# Shaping a minibinder for L-rhamnose 1-epimerase

Our target was L-rhamnose 1-epimerase from Pseudoruegeria sp. SK021. The site combined a hydrophobic pocket with a rim of helices, strands and loops rich in acidic residues.

Here is the target sequence: MMRYGMIIGLHADKIDEYKALHAKVWPDVLAAISRNGVRNFTIFLREPENLLFGVFDYDGDDYAEAARRIDADPVTQQWYKVTEPCQKPLPSRSDGEWWSFMENVFHLD

And here is the starting minibinder, 90 residues long: MPRFGLLVRAMFRVVRRLARLLLRGGLFRTRRELIRAILREIRRKWPGDPMARHFVADDGRIMRRIARSPRGRTARSLARALLRKYPVDD

In silico complex, binder last:
């Protein structure tokens, strides 16, 4: 099982909107994520720095294909259209990133 | 919520670009050279990126498995199989 950690900024004037969206994530988005092996997905917000930290586990053998399948779903594409305007990518993001993935430096079962 | 496949699609484009280069030019000599070139380019574009590191490890293993199969026995057949495995169109 693989574990991913990622970070992104959040525009200050979008904090309330972002929290409201995630208080009631669309059920079909949740289903798309879950059926493709994403588990234990949590997002933390740190104010006043306005940083989002995400962590999830992947329970499968082919994450790249699972990630492709999640994004290919029309419902997740519509979800991104409402959530991404709230997010503020870090200046240091890698090419092709929106959220920046972080190195896993410690784990205890 | 992150776009799960954004970086993945970028890495798929690298796989596809090098597979197509082999098919067009024929300059890559072996299946091993093609796979090594793909993984080296991904490491170059995303140095130290954890998602890219996982892709190199996991999909490197997948590519080698395809190369050992009947459909991947030549460099050209491997390149065609990689184009099927790694689509970028919706």
């Amino acid at each position: 099982m693989m574990r991913y950690g990622m970070i992104i900024g959040l525009h200050a004037d979008k904090i309330d909107e972002y929290k409201a969206l995630h208080a009631k994530v669309w059920p079909d988005v949740l289903a798309a994520i879950s059926r493709n092996g994403v588990r234990n997905f949590t997002i933390f917000l740190r104010e006043p720095e306005n940083l989002l930290f995400g962590v999830f586990d992947y329970d499968g053998d082919d994450y790249a294909e699972a990630a492709r399948r999640i994004d290919a779903d029309p419902v997740t594409q519509q979800w991104y259209k409402v959530t991404e305007p709230c997010q503020k990518p870090l200046p240091s993001r890698s090419d092709g990133e929106w959220w920046s993935f972080m190195e896993n430096v410690f784990h205890l079962d | 919520m992150p776009r799960f496949g954004l970086l993945v699609r970028a890495m798929f484009r690298v796989v596809r670009r090098l597979a197509r280069l082999l098919l067009r030019g024929g300059l890559f000599r072996t299946r091993r050279e093609l796979i090594r070139a793909i993984l080296r380019e991904i490491r170059r574009k995303w140095p130290g990126d954890p998602m890219a590191r996982h892709f190199v490890a996991d999909d490197g293993r997948i590519m080698r498995r395809i190369a050992r199969s009947p459909r991947g026995r030549t460099a050209r057949s491997l390149a065609r199989a990689l184009l099927r495995k790694y689509p970028v169109d919706d």

Keep in mind that every structure and every effect on binding was a computational prediction, and nothing was measured.

At the start, the binder's N-terminal loop reached into the pocket, while its first and third helices lay against the rim. Each variant was made from, and compared with, the best design so far, which I'll call the working design. Mutations always refer to the binder.

## L6E

L6E was predicted to diminish binding, and was dropped. Leu6, at the start of the first helix, had rested against the target's Gly96 and Trp98, its backbone hydrogen-bonded to target Asp71. The variant could not be placed reliably, so repulsion from the target's nearby Asp71 and Glu97 is only an inference.

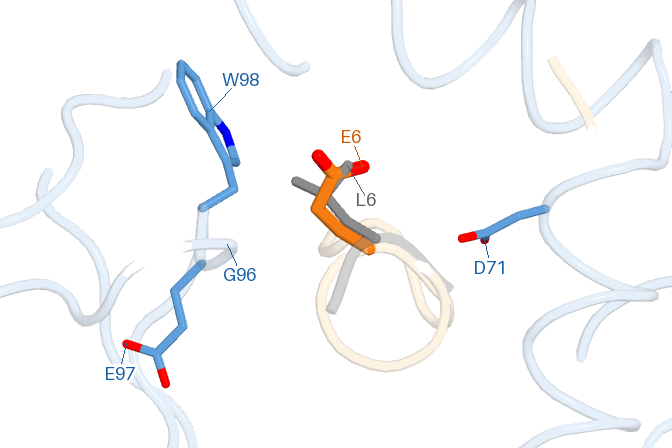
L6E is shown with the old side chain in gray, the new one in orange, and target Asp71, Gly96, Glu97 and Trp98 in blue. Here and below, any dashes link polar atoms that lie close in one sampled model; some don't hold up in repeat predictions, and the text doesn't count them.

## P2I/F4Y

P2I/F4Y underperformed severely in silico, leaving no trustworthy binding pose. Look at what these loop residues had been doing: Pro2 touched the target's Met6, Phe41 and Trp99, while Phe4 sat among its Ile33, Val38, Phe41, Phe56, Ala67 and Ile70. Losing proline's rigidity or burying a hydroxyl could each have been responsible.

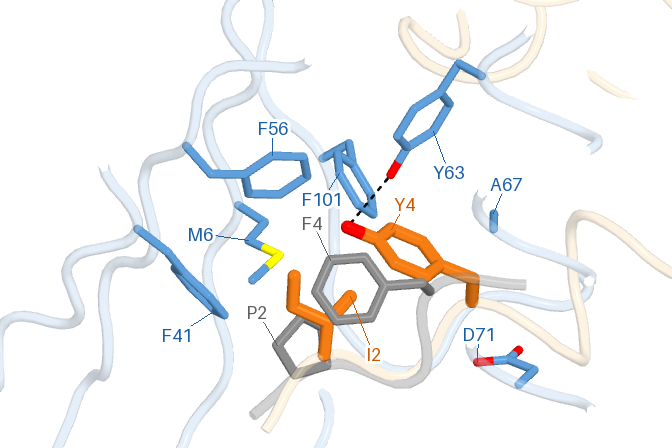
P2I/F4Y is shown among target residues including Met6, Phe41, Phe56 and Ala67.

## F4D/D49E

F4D/D49E was predicted to be highly damaging, and its placement was uncertain. Asp49, in the loop before the third helix, had hydrogen-bonded to target Ser94, and glutamate kept its charge. The likelier culprit was the acid replacing Phe4's buried ring, although the pair cannot prove that.

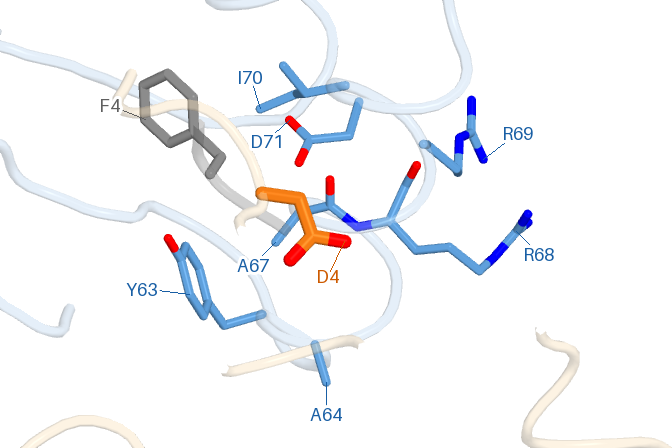
F4D is laid onto the earlier design's pose, near target Ala67, Ile70 and Asp71.

## D59Q

D59Q was predicted to boost binding greatly, and became the working design. On the third helix, Asp59 had held a negative charge close to the target's Asp62. Glutamine instead hydrogen-bonded to that residue and touched target Ala64. Turning repulsion into a hydrogen bond plausibly explains the gain, even though binder Asp58 now approached the same acid and Leu6 lost its backbone bond to target Asp71.

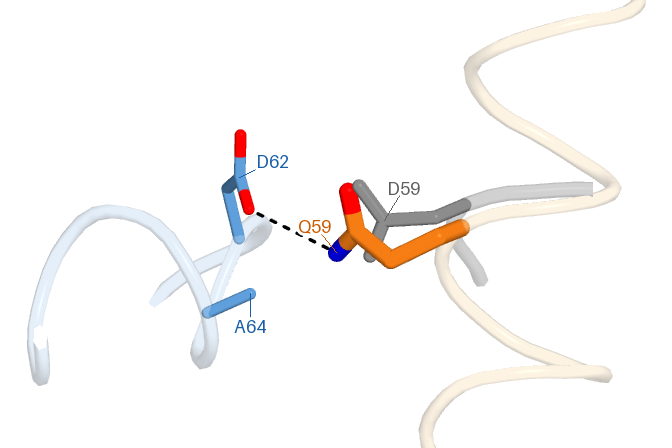
D59Q is shown beside target Asp62 and Ala64.

## P87H

P87H was predicted to be tolerated, with no clear gain, so proline stayed. In the C-terminal tail, Pro87 had leaned on the target's Arg68. Histidine kept that contact and added a hydrogen bond, which perhaps earned little in competition with water.

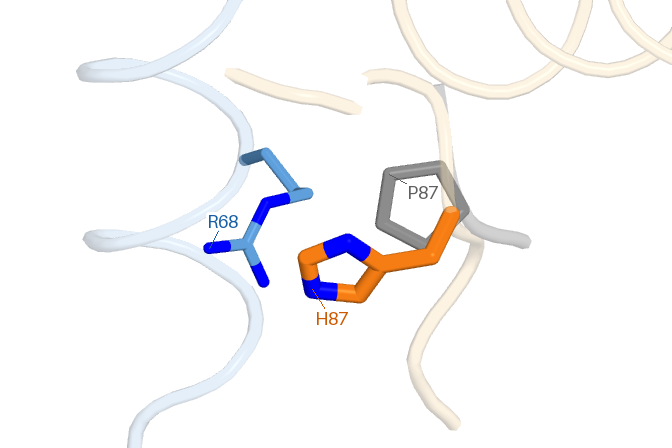
P87H is shown with target Arg68.

## D89F

D89F outperformed the working design in silico and was carried forward. Asp89, also in the tail, had only grazed target Ala72, whereas phenylalanine lay against target Arg68. Aromatic rings pair well with arginine, which may have outweighed the loss of Pro2's backbone hydrogen bond to target Tyr80.

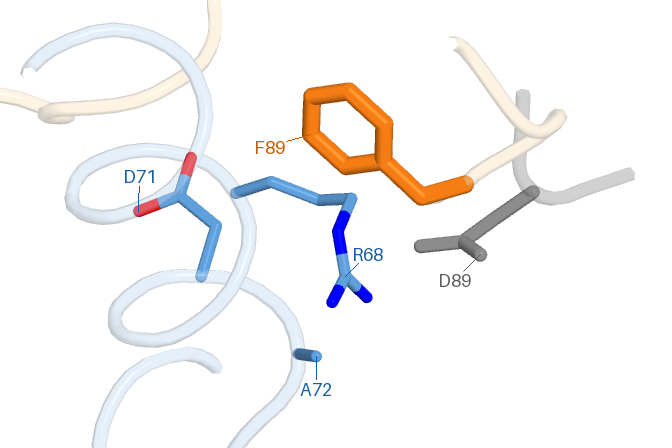
D89F is shown with target Arg68, Asp71 and Ala72.

## P2R

P2R was predicted to diminish binding sharply. Arginine gave up proline's contacts with the target's Met6, Phe41 and Trp99 and lay against its Asp71. Next door, binder Met1 lost its backbone hydrogen bonds to target Tyr18 and His22. New contacts formed on the rim, but apparently could not make up for a dislodged N-terminus.

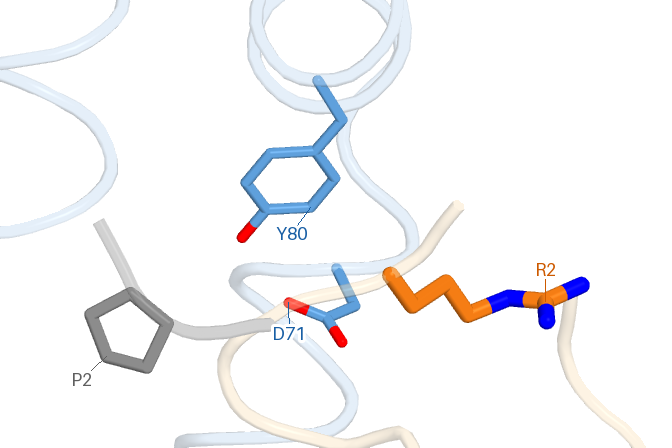
P2R is shown near target Asp71 and Tyr80, with the old binder laid onto the new pose.

## P50K

P50K underperformed in silico. Pro50 opened the third helix and lay across the target's Phe101, Met102 and Glu103. You might expect lysine to pair with that glutamate, but no salt bridge appeared, and the Phe101 contact vanished. Binder Arg3 also lost its hydrogen bond to target Gln77. Proline's compact shape seems to have suited this surface better.

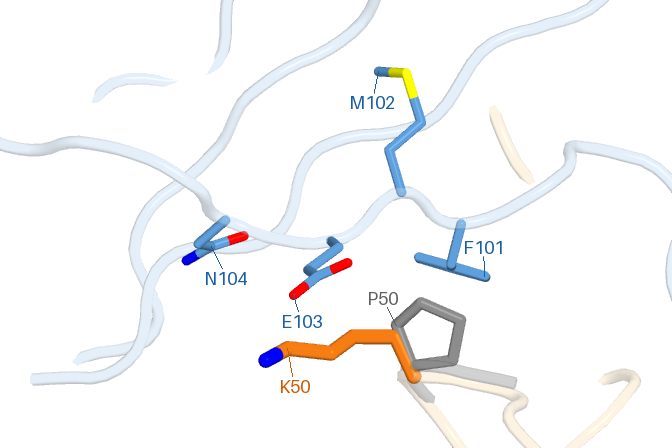
P50K is shown along target Phe101, Met102, Glu103 and Asn104.

## F4K/Q59K

F4K/Q59K was predicted to be severely damaging, and no dependable complex emerged. Lysine at 59 could in principle have paired with target Asp62. I would therefore suspect position 4, where a charge again replaced a ring surrounded by hydrophobic side chains, but neither mutation was tested alone.

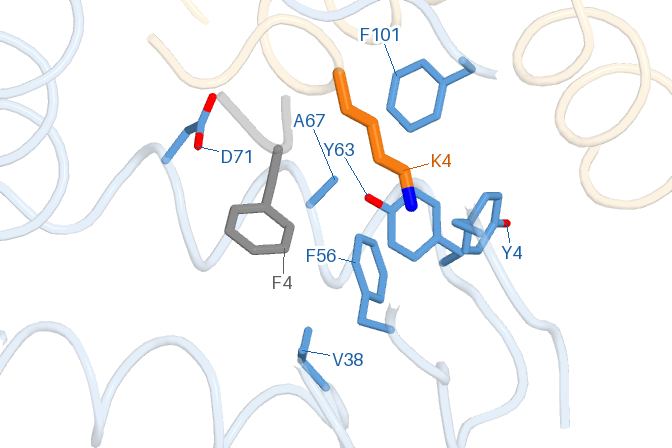
F4K is laid onto the earlier design's pose, near target Val38, Phe56, Tyr63 and Ala67.

## R3F

R3F underperformed by a wide margin in silico. Arg3 had formed a salt bridge with the target's Glu84, hydrogen-bonded to its Gln77 and rested on its Tyr80. Phenylalanine merely brushed target Asp71 and Tyr80. So although its neighbors occupied hydrophobic surroundings, this loop position appears to need a long, positively charged side chain.

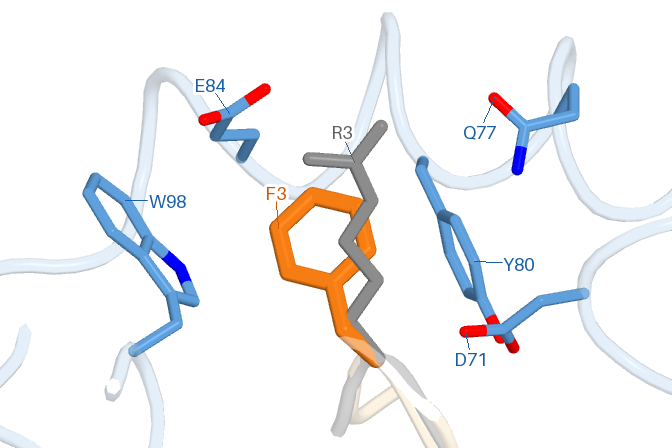
R3F is shown among target residues including Gln77, Tyr80 and Glu84.

## L6A/D49N

L6A/D49N was predicted to be advantageous, and both mutations joined the working design. Asp49 had sat close to the like-charged target Glu97; asparagine hydrogen-bonded to it while keeping the bond to target Ser94.

Alanine surrendered most of Leu6's contact with the target's Gly96, Glu97 and Trp98. However, binder Leu7 gained a backbone-to-backbone hydrogen bond with target Gly96 and touched target Phe101, while binder Phe89 reached target Asp71. Charge relief and a better-seated helix may both have helped, and we cannot divide the credit.

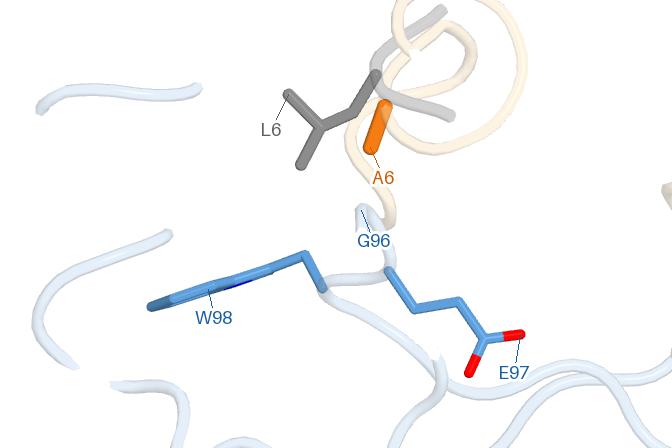
L6A is shown beside target Gly96, Glu97 and Trp98.

## P87N

P87N was predicted to diminish binding. Asparagine scarcely reached the target's Arg68, on which proline had rested. Recall that histidine kept this contact and was tolerated, which suggests that packing against the arginine mattered more than proline itself.

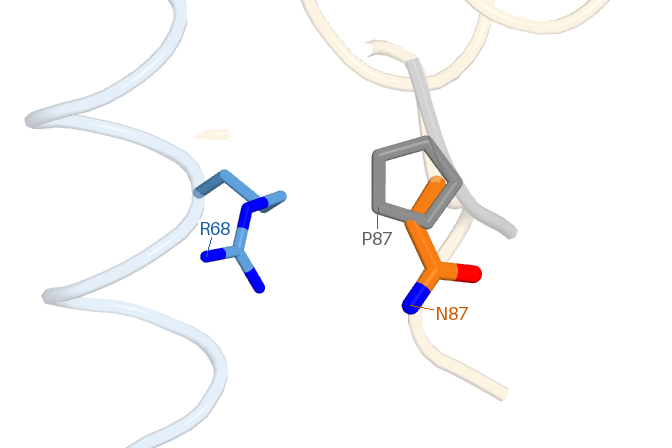
P87N is shown with target Arg68.

## N49Q/F89Y

N49Q/F89Y underperformed in silico. The longer amide at 49 kept the hydrogen bond to target Glu97 but lost the one to Ser94, and binder Leu7 slipped off target Phe101. Tyr89 touched the target's Arg68 and Asp71 just as phenylalanine had. The contacts point toward position 49, without clearing the tyrosine.

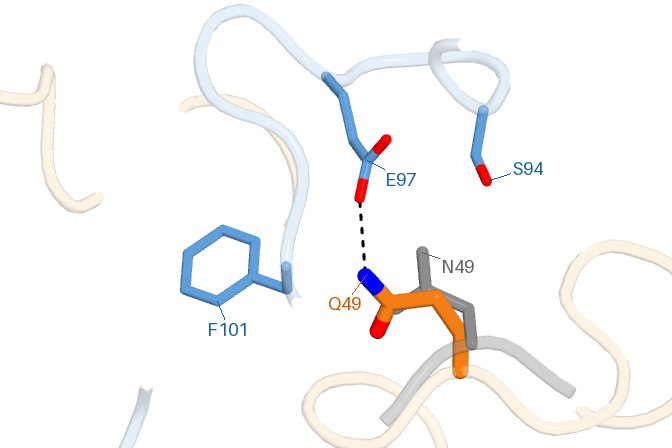
N49Q is shown with target Ser94, Glu97 and Phe101.

## F4Y/P87D

F4Y/P87D was predicted to be very damaging. Tyr4 stayed in the pocket but lost contact with target Phe41, along with its backbone hydrogen bond to target Tyr80. Asp87 hardly met target Arg68, despite their opposite charges. Both variants containing Tyr4 thus fared badly, consistent with a pocket unsuited to a hydroxyl, though each carried another mutation.

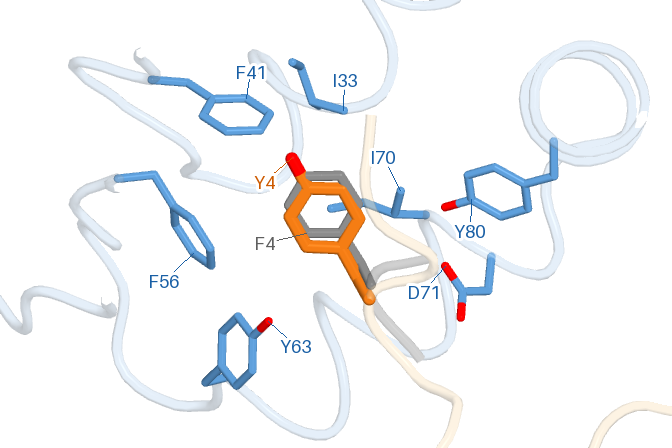
F4Y is shown among target residues including Ile33, Phe41, Phe56 and Tyr80.

## Q59R/K85N

Q59R/K85N was predicted to diminish binding. Arg59 formed a salt bridge with target Asp62 but lost glutamine's contact with target Ala64. Meanwhile, replacing Lys85 on the fourth helix removed the existing salt bridge to that same aspartate. In effect the bridge just changed hands, while the binder's Leu7, Val8 and Phe12 shed contacts, which may account for the net loss.

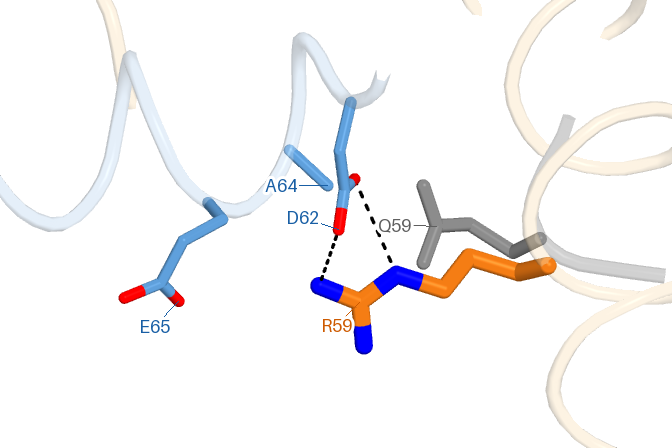
Q59R is shown beside target Asp62, Ala64 and Glu65.

## A6N

A6N performed on a par with the working design in silico, so alanine stayed. Where alanine had made little contact, asparagine hydrogen-bonded to the backbone of target Trp98 and Trp99 and touched target Phe101. Losses elsewhere may have cancelled this: binder Val8 left target Ala67, and binder Pro50 left target Glu103.

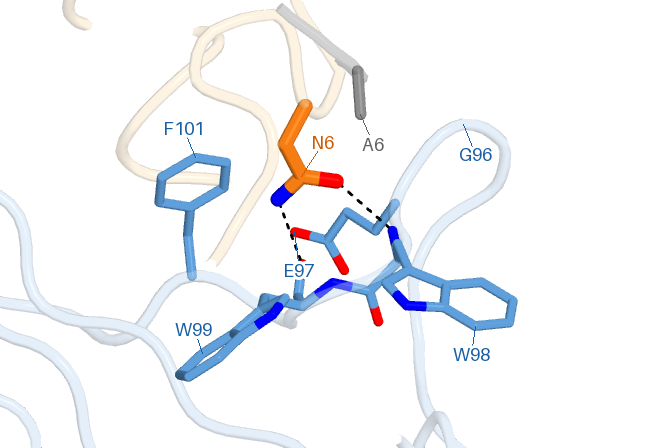
A6N is shown with target residues including Trp98, Trp99 and Phe101.

## N49Q/Q59F

N49Q/Q59F was predicted to be damaging. Once more, Gln49 held target Glu97 but missed Ser94, and binder Leu7 lost target Phe101. Phe59 found no lasting partner, giving up glutamine's hold on the target's Asp62 and Ala64. Either mutation could explain the result, since each removed a hydrogen bond.

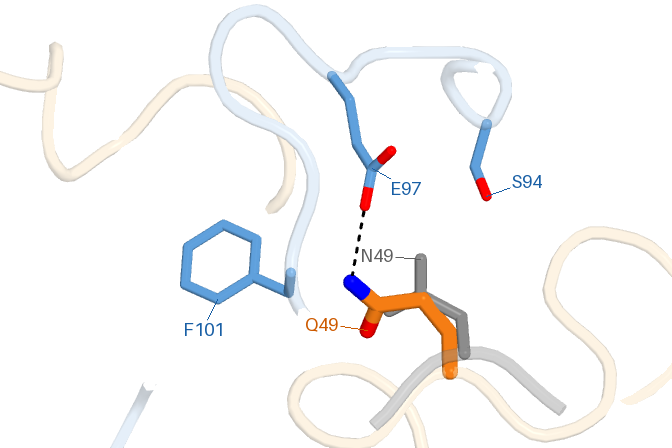
N49Q is shown near target Ser94, Glu97 and Phe101.

## G5L/L7Y

G5L/L7Y underperformed heavily in silico. Leu5 kept glycine's backbone hydrogen bond to target Asp71 and added packing against the target's Ala67, Arg68 and Asp71. But Tyr7 lost the backbone bond to target Gly96 and the contact with Phe101, while binder Met1 lost interactions with target His22, Val25 and Gln87. Extra bulk at either position may have shifted the N-terminal loop in its pocket.

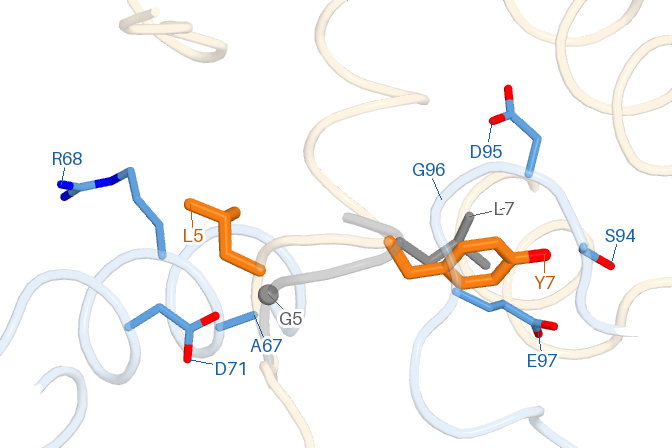
G5L/L7Y is shown with target residues including Ala67, Arg68, Asp71, Gly96 and Glu97.

## F12Y

F12Y was predicted to be tolerated, but offered no advantage and was not kept. On the first helix, Phe12 had touched the target's Ala64 and Arg68; tyrosine retained only Ala64. Binder Leu7 and Val8 also lost interactions, so the contacts do not explain why the outcome held steady.

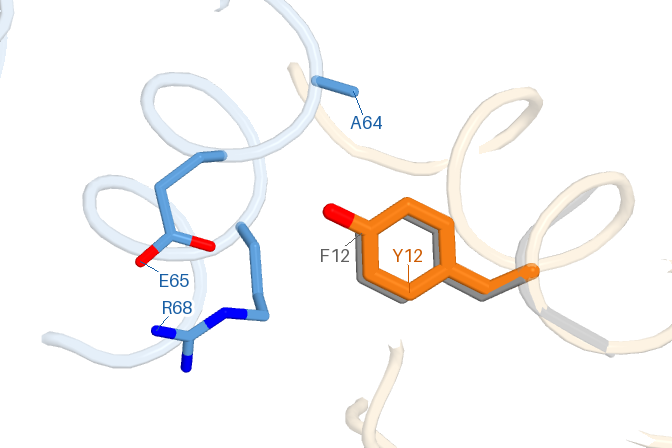
F12Y is shown beside target Ala64, Glu65 and Arg68.

## L6A/D49N/D59Q/D89F

The best design overall carried L6A/D49N/D59Q/D89F, and it far outperformed the starting binder in silico, with a confidently predicted interface.

Here is its sequence: MPRFGALVRAMFRVVRRLARLLLRGGLFRTRRELIRAILREIRRKWPGNPMARHFVADQGRIMRRIARSPRGRTARSLARALLRKYPVFD

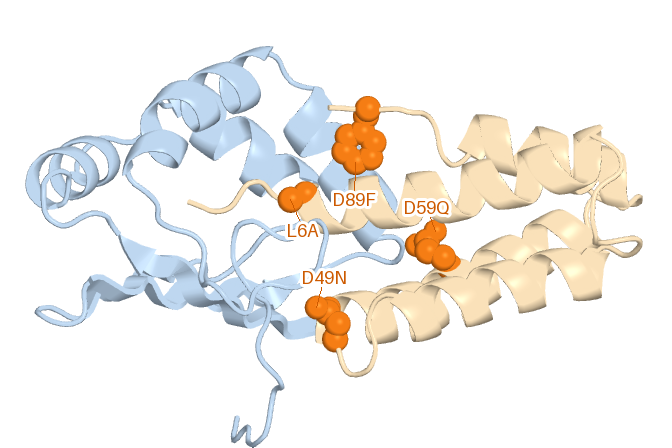
The whole final complex is shown with the target in pale blue, the binder in pale orange, and the side chains that differ from the start as orange spheres.

So what does this target want from a binder? In the pocket, the predictions favored the original N-terminal loop: Met1, which was never varied, a compact proline at 2, an arginine at 3 reaching target Glu84, and a nonpolar phenylalanine at 4. Every variant that altered positions 2 through 5 did much worse, though only P2R and R3F were tested alone.

On the acidic rim, they favored neutral amides over aspartates. The clearest case was Gln59 facing target Asp62. Asn49, spanning target Ser94 and Glu97, fit the same pattern, although it arrived together with Ala6. Position 6 accepted alanine and asparagine about equally.

Around the edge, they favored close packing: Pro50 and Leu7 against target Phe101, and ring-shaped side chains against target Arg68, with proline or histidine at 87 and phenylalanine at 89.

Finally, the predictions argued against a charge or hydroxyl at 4, added bulk at 5 and 7 together, and acids facing the target's acids. Simply adding positive charge to match the rim brought no predicted benefit in the variants tried, and new contacts did not rescue a variant that disturbed the loop in the pocket.